# Fitting a nanobody to an SCP2 domain

How should a binder cover a surface where greasy side chains lie beside charged ones? The target, an SCP2 domain-containing protein from Acetobacteraceae, offers helices rich in methionine, leucine and phenylalanine, next to a strand and several polar groups. Burying nonpolar atoms is generally favorable, but any polar atom buried with them needs a partner to replace water.

Target sequence: MNFAALPARAAAAPGLARWGRHLNATVLVEAGDRAWTLVVRDGVLISADPAAAIMPRFDLALRFAPDGLARFLTSPPPPGWHDLMALMRNGALRVEGNVQPFMAHLFWFKGVLALLREPAA

Starting nanobody: EVQLVESGGGLVQPGGSLTLSCAASGSGYSIGFMAWYRQAPGKKRELVAGINVGGTAHYMDSVKGRFTISRDNAKNSVYLQMNSLRAEDTAVYYCAALASRGGRVDAYWGQGTLVTVSS

In silico complex, binder last:
């Protein structure tokens, strides 16, 4: 998972920032024993770095089950792992903390995370 | 918990129209994003249209220009106007919503309403 490339990919993605108008958050993305901190300001992804090893700071957490994020990122994802609402239905994604930004901007989160997908061979 | 109740499904001829409705209820919950998904036999459940609290809508490519999603925030209700229906639109349609209480958000789903488009 190449989170380091994510800010540049998000800046190049058509329409993504408009899905995130008024979205301002520090977002923890957790997948198994790995975690990343995403900083977003008015829909622009500023940074996407590995989270602090101890007590990472965040407004909002997206906590994926083991392999849940990896399955979402396959090209194409398996049925049931293709969409964030589907992941929540399957118990593969929990969203906690100050959750209003997630509830208001679901398509931004789906779009940003989908930019981690590598092209199929 | 949050309950979602769909209505409006049925049998319609190709080129016809239907309106789906869904009401969300749940004491103490805040309702956010709402959507319609569909699932045809042997297929995955797929997003048809979604709408945020502010009224901004998304559509899957195959329904753009034919389907319109709308919501009434006072009633916590979402609607799907389906026009120019085609046989490939035949599916069970599910209402979905994000709802929060106590700093946690979960996805909630309705029971589904069957739409059949047939000659």
């Amino acid at each position: 998972m190449n989170f380091a490339a994510l800010p540049a990919r998000a800046a190049a993605a058509p329409g993504l920032a408009r899905w995130g108008r008024h979205l301002n958050a520090t977002v923890l993305v957790e997948a198994g024993d790995r975690a990343w901190t995403l900083v977003v300001r008015d829909g622009v992804l500023i940074s996407a770095d590995p989270a602090a090893a101890i007590m990472p700071r965040f407004d909002l957490a997206l906590r994926f089950a083991p392999d849940g994020l990896a399955r979402f990122l396959t090209s194409p994802p398996p049925p049931g792992w293709h969409d964030l609402m589907a992941l929540m239905r399957n118990g593969a994604l929990r969203v906690e903390g100050n959750v209003q930004p997630f509830m208001a901007h679901l398509f931004w989160f789906k779009g940003v995370l989908a930019l981690l997908r590598e092209p199929a061979a | 918990e949050v309950q979602l109740v769909e209505s409006g499904g049925g049998l319609v001829q190709p080129g016809g129209s239907l309106t789906l409705s869904c009401a969300a209820s749940g004491s103490g919950y805040s309702i956010g994003f709402m959507a319609w998904y569909r699932q045809a036999p042997g297929k995955k459940r797929e997003l048809v249209a979604g709408i945020n609290v502010g009224g901004t809508a998304h559509y899957m490519d195959s329904v753009k220009g034919r389907f319109t999603i709308s919501r009434d925030n006072a009633k916590n209700s979402v609607y799907l106007q389906m026009n120019s229906l085609r046989a490939e639109d035949t599916a069970v349609y599910y209402c979905a919503a994000l709802a929060s209480r106590g700093g946690r958000v979960d996805a909630y789903w309705g029971q589904g309403t069957l739409v059949t488009v047939s000659s």

All structures here, and every gain or loss in binding, are computed and have not been checked by experiment. Residues are numbered sequentially along each chain, without an antibody numbering scheme. Each design is built from and compared with the best one so far, called the working design, and replacements are always in the binder.

## CDR3 between the strand and the helices

What does V105W do to the starting design?

Prediction: It ranks far worse. Binder V105 makes a backbone hydrogen bond with target V95 and rests against target V95, V99, F102 and M103. With tryptophan, no reliable complex emerges, which suggests that the large ring does not fit. The starting sequence remains the working design.

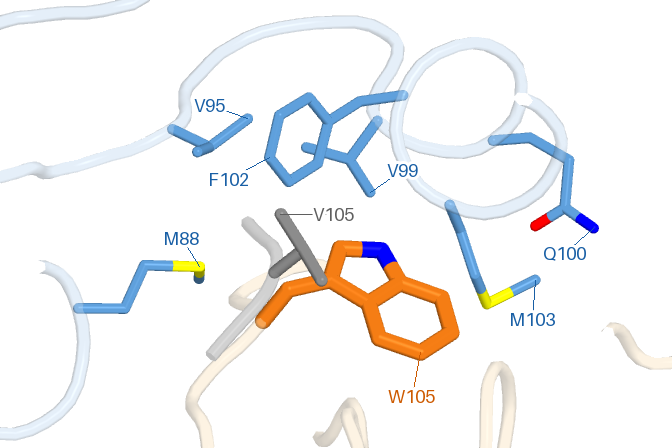
V105W, with the old side chain in gray, the new one in orange, and target residues including V95, V99, F102 and M103 in blue. Each close-up shows one of several predicted models, with close polar atoms joined by dashes; the text counts only contacts that most of the models share.

How does R104I + D106L, on either side of that valine, fare?

Prediction: The effect is negative. Binder R104 lies against target R94 despite their like charges, and binder D106 only grazes target M88. Removing a repulsion might seem helpful, but this variant cannot be placed with confidence. The contacts do not explain why, and neither replacement is kept.

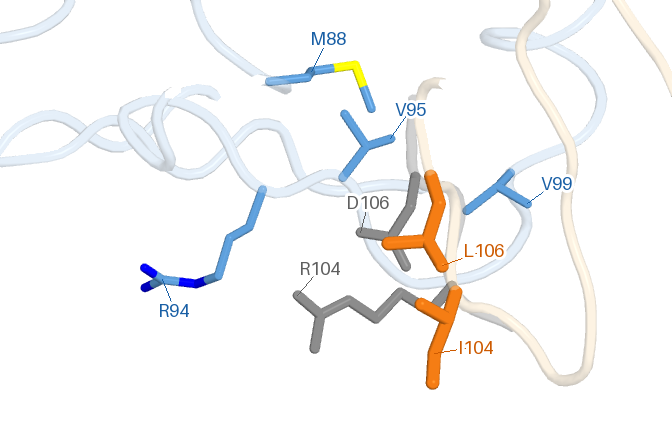
R104I + D106L beside target M88, R94, V95 and V99.

What follows from V105A?

Prediction: This design ranks better. Alanine retains the backbone bond to target V95 and still touches target V95, V99 and M103. It no longer reaches target F102, and binder F33 loses contact with target M85. A smaller side chain may let the backbones pair more comfortably, which would also fit the tryptophan result. V105A enters the working design.

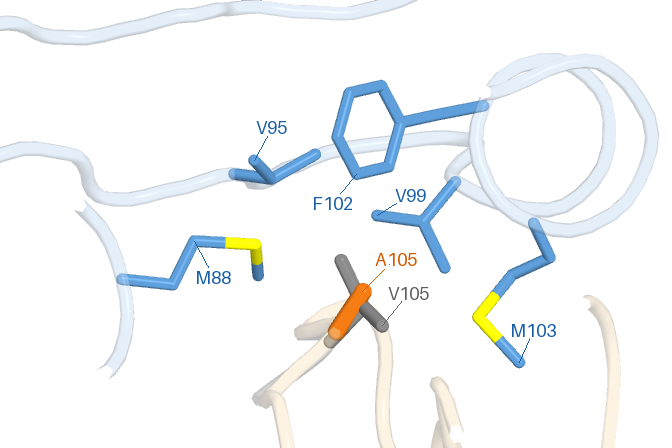
V105A among target M88, V95, V99, F102 and M103.

Two positions along, what is the effect of A107F?

Prediction: It is strongly negative. The methyl group of binder A107 sits against target M85 and M88, whereas phenylalanine leaves the binding arrangement uncertain. Methionines are flexible, but these two probably cannot make room for a ring. Alanine stays.

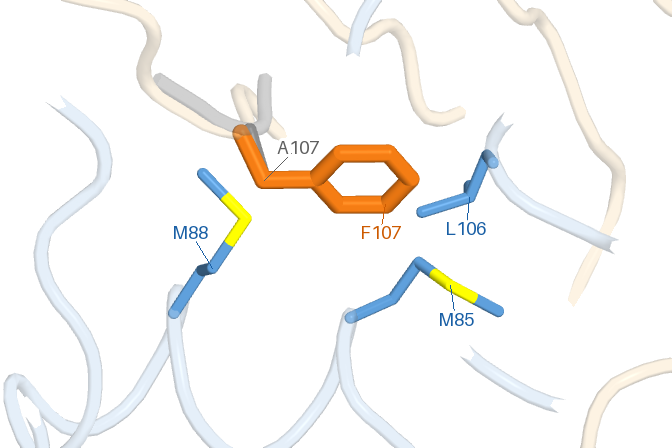
A107F next to target M85, M88 and L106.

How does L98R compare with the working design?

Prediction: It ranks much worse. Binder L98 nestles among target M85, M88, F102, M103 and L106, all nonpolar. Arginine yields no dependable model of the complex, plausibly because its charge would be buried without a partner. Leucine is retained.

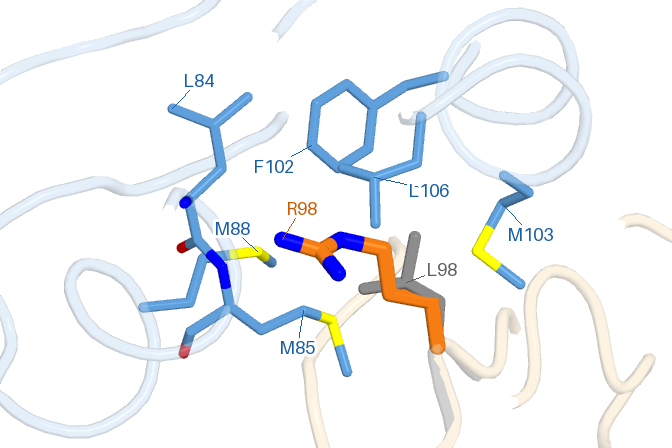
L98R laid onto the earlier design's pose, with target M85, M88, F102, M103 and L106.

## The loops along the helical face

What happens with S30R + F33L + S100A?

Prediction: The effect is positive. In CDR1, S30 only brushes target Q100 and M103, while the longer R30 forms a hydrogen bond to that glutamine. Binder L33 covers target L106 and F107 as the phenylalanine does, although the backbone bond to target M103 is absent in this model. In CDR3, A100 keeps serine's contact with target M103, a suitable neighbor for a methyl group. No replacement can be credited alone, and all three are carried forward.

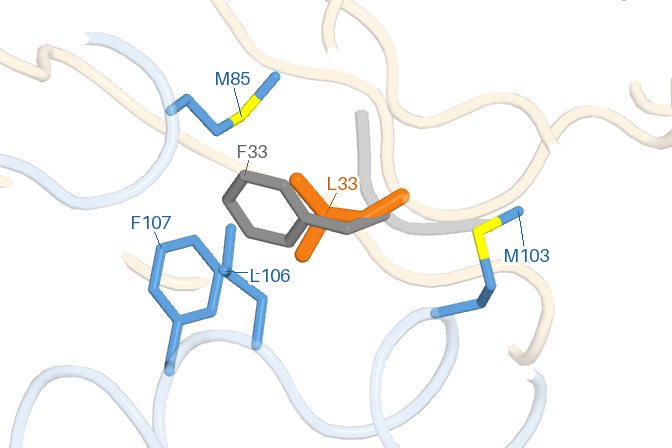
F33L with target M85, M103, L106 and F107.

Where does A97D, at the base of CDR3, rank?

Prediction: It ranks far worse and is dropped. Binder A97 has only a marginal contact with target M85, yet aspartate leaves no trustworthy complex. So small a contact hardly explains the loss. The charge may be poorly tolerated near the methionine, or may disturb the base of the loop.

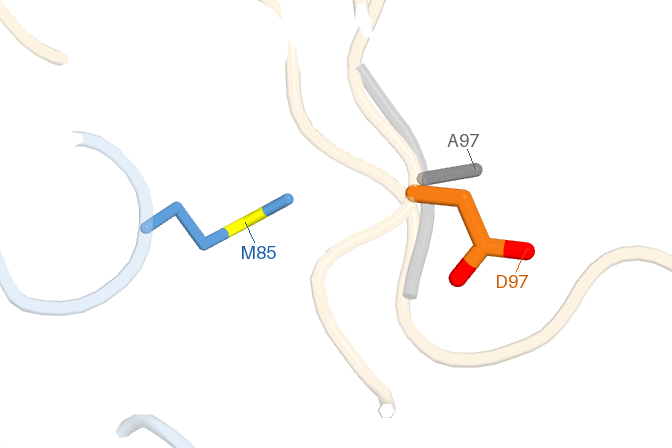
A97D laid onto the earlier design's pose, near target M85.

What is the combined effect of R30P + H58E + A100S?

Prediction: It is strongly negative. Binder P30 loses the hydrogen bond to target Q100 and merely skims target M103. In CDR2, E58 keeps histidine's contact with target F107 and gains a salt bridge to target K110, but gives up target W19. Binder S100 still meets target M103, while binder A107 parts from target M85. The cause cannot be assigned to one replacement, but a new salt bridge evidently does not guarantee a better rank. The working design stands.

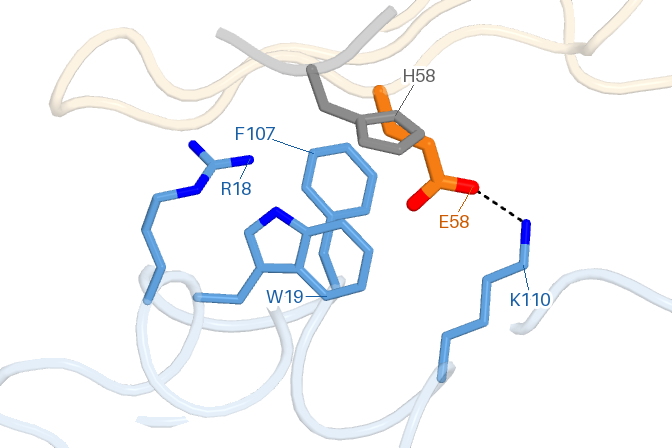
H58E among target R18, W19, F107 and K110.

How does T56I in CDR2 affect the ranking?

Prediction: The rank is about the same. Threonine and isoleucine both lean on target W19. Both branch close to the backbone, and this contact appears indifferent to the hydroxyl group. The working design keeps T56.

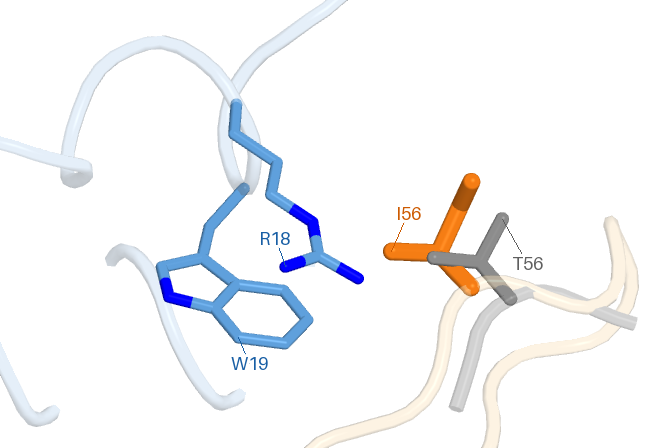
T56I beside target R18 and W19.

Back in CDR3, what does L98T do?

Prediction: The design ranks far worse. Threonine still touches target M85 and M103 but falls short of target M88, F102 and L106. Binder R45 also loses its backbone hydrogen bond with target H82. New contacts, from binder R30 to target Q100 and binder L33 to target M85, do not compensate. Together with the arginine result, this suggests that the position needs both reach and nonpolar character, so L98 stays.

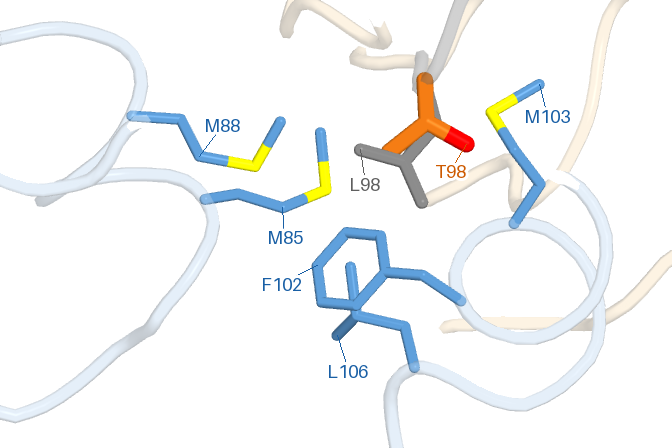
L98T with target M85, M88, F102, M103 and L106.

What comes of G32R + D106L?

Prediction: The pair has a large negative effect. Binder G32, in CDR1, scarcely meets target M103, whereas R32 lies against both target Q100 and M103. Binder L106, like the aspartate, only grazes target M88. Elsewhere, binder L33 loses target F107, and binder R104 touches target E96 while coming near the like charge of target R94. These shifts may outweigh the added contacts, though either replacement could be responsible. Both are discarded.

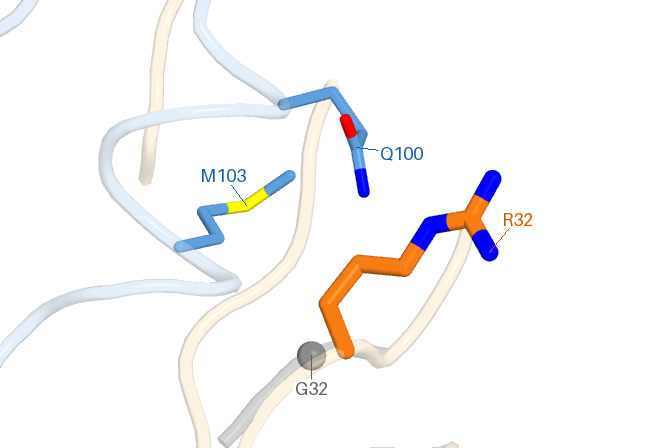
G32R next to target Q100 and M103.

How does the design respond to A100I?

Prediction: It ranks much worse. Binder A100 rests on target M103, and with isoleucine the nanobody has no well-defined placement. Serine and alanine both preserve this contact, so the space probably suits only a small side chain. A100 remains.

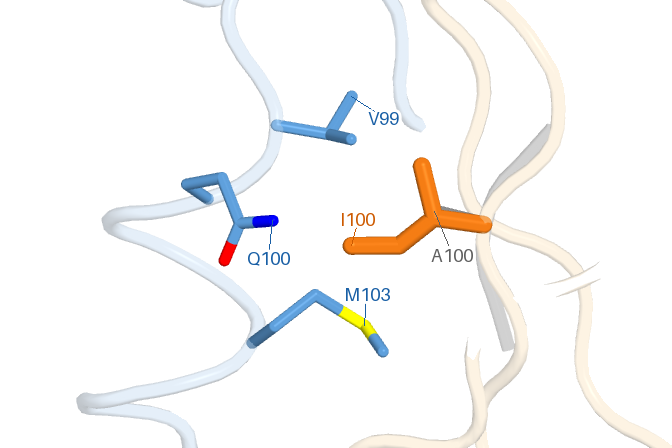
A100I beside target V99, Q100 and M103.

What is the outcome of G32I + G50F?

Prediction: The effect is strongly negative. Binder G32 and G50, the latter in CDR2, are just within reach of target M103 and F107, respectively. Enlarging both gives no convincing complex. A glycine with little contact need not mark an empty pocket, since it may allow close approach or a particular backbone shape. Which position matters is unresolved, and both glycines stay.

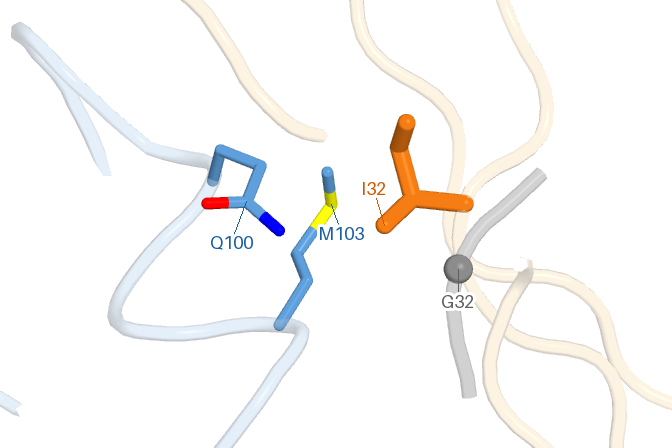
G32I with target Q100 and M103.

## The strand edge and the CDR2 rim

What does G103K in CDR3 bring?

Prediction: It ranks better. Binder G103 makes a backbone hydrogen bond with target G97, and lysine preserves that bond while also resting against the same residue. The extra packing is a plausible source of the gain, as no salt bridge appears. K103 joins the working design.

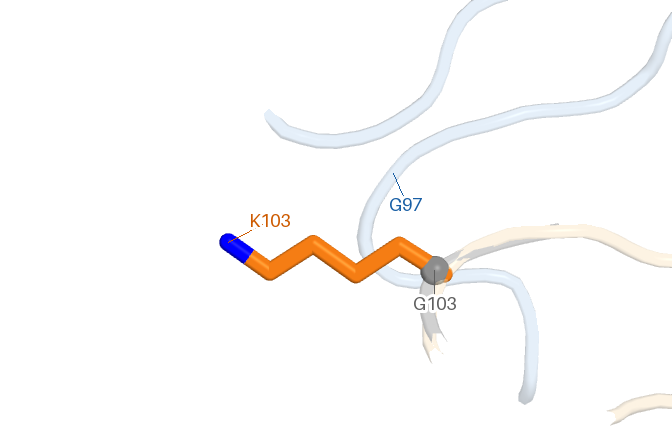
G103K beside target G97.

Where does R30N + N52E + A105Y rank?

Prediction: It ranks far worse. In the working design, binder R30 hydrogen-bonds to target Q100, binder N52 lightly touches target A104, and binder A105 pairs with the backbone of target V95 while contacting target V99 and M103. The variant cannot be positioned reliably. Crowding by tyrosine would echo V105W, but the other replacements may contribute. None is kept.

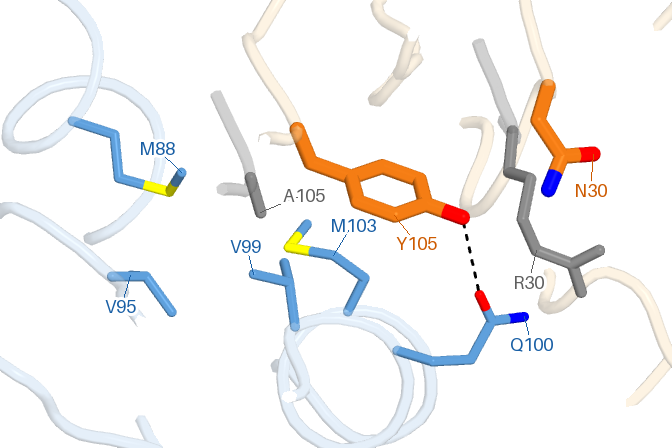
R30N + A105Y with target M88, V95, V99, Q100 and M103.

What effect does V53R + G54A have in CDR2?

Prediction: The effect is positive. Neither position holds a steady contact with the target, before or after. Nearby, binder N52 gains a hydrogen bond to the backbone of target A104, while binder A57 loses a backbone hydrogen bond with target R18. The loop may settle differently, but direct contacts do not explain the gain. Both replacements are adopted.

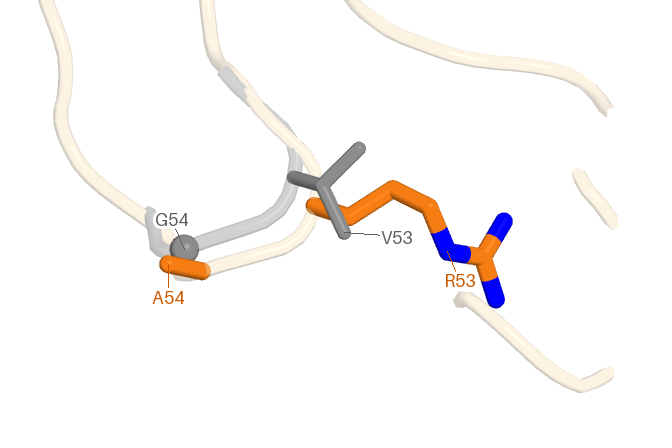
V53R + G54A, with no target residue close enough to be drawn.

## The interface as a whole

The best design overall carries S30R + F33L + V53R + G54A + S100A + G103K + V105A. It ranks far better than the start, and its interface is predicted with confidence.

Final sequence: EVQLVESGGGLVQPGGSLTLSCAASGSGYRIGLMAWYRQAPGKKRELVAGINRAGTAHYMDSVKGRFTISRDNAKNSVYLQMNSLRAEDTAVYYCAALAARGKRADAYWGQGTLVTVSS

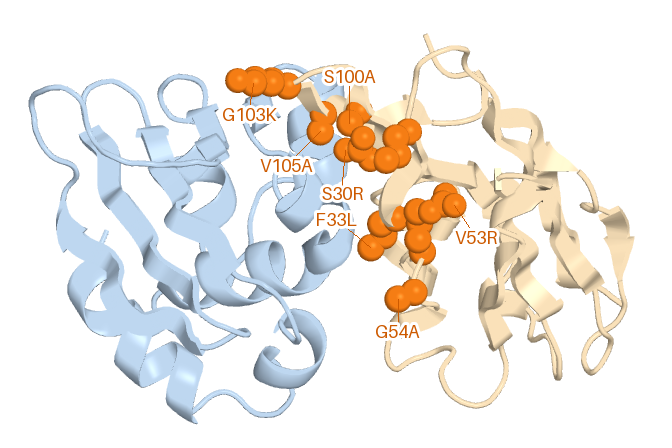
The whole final complex, with the target in pale blue, the binder in pale orange and the side chains that differ from the start as orange spheres.

The predictions favor a nonpolar center flanked by small side chains. Binder L98 reaches target M85, M88, F102, M103 and L106, while alanines at binder positions 100, 105 and 107 fit closely around the same patch. Backbone hydrogen bonds join binder A105 to target V95 and binder K103 to target G97. In the final model, binder L33 also makes the backbone bond to target M103.

Around this center, binder L33, L47 and H58 cover target F107, with the histidine also touching target W19, and binder N52 bonds to target A104. The framework contributes contacts that these designs leave untested: binder Y37 bonds to target D83, binder K44 and R45 meet target H82, and binder W109 lies on target M85 and R89.

New positive charge appears acceptable at binder positions 30, 53 and 103, although only the last is tested alone. The predictions argue against a charged or short polar residue at binder position 98, aspartate at 97, and bulk at 100, 105 or 107. More tentatively, because the evidence comes from combined replacements, they favor keeping binder G32, G50, H58 and D106.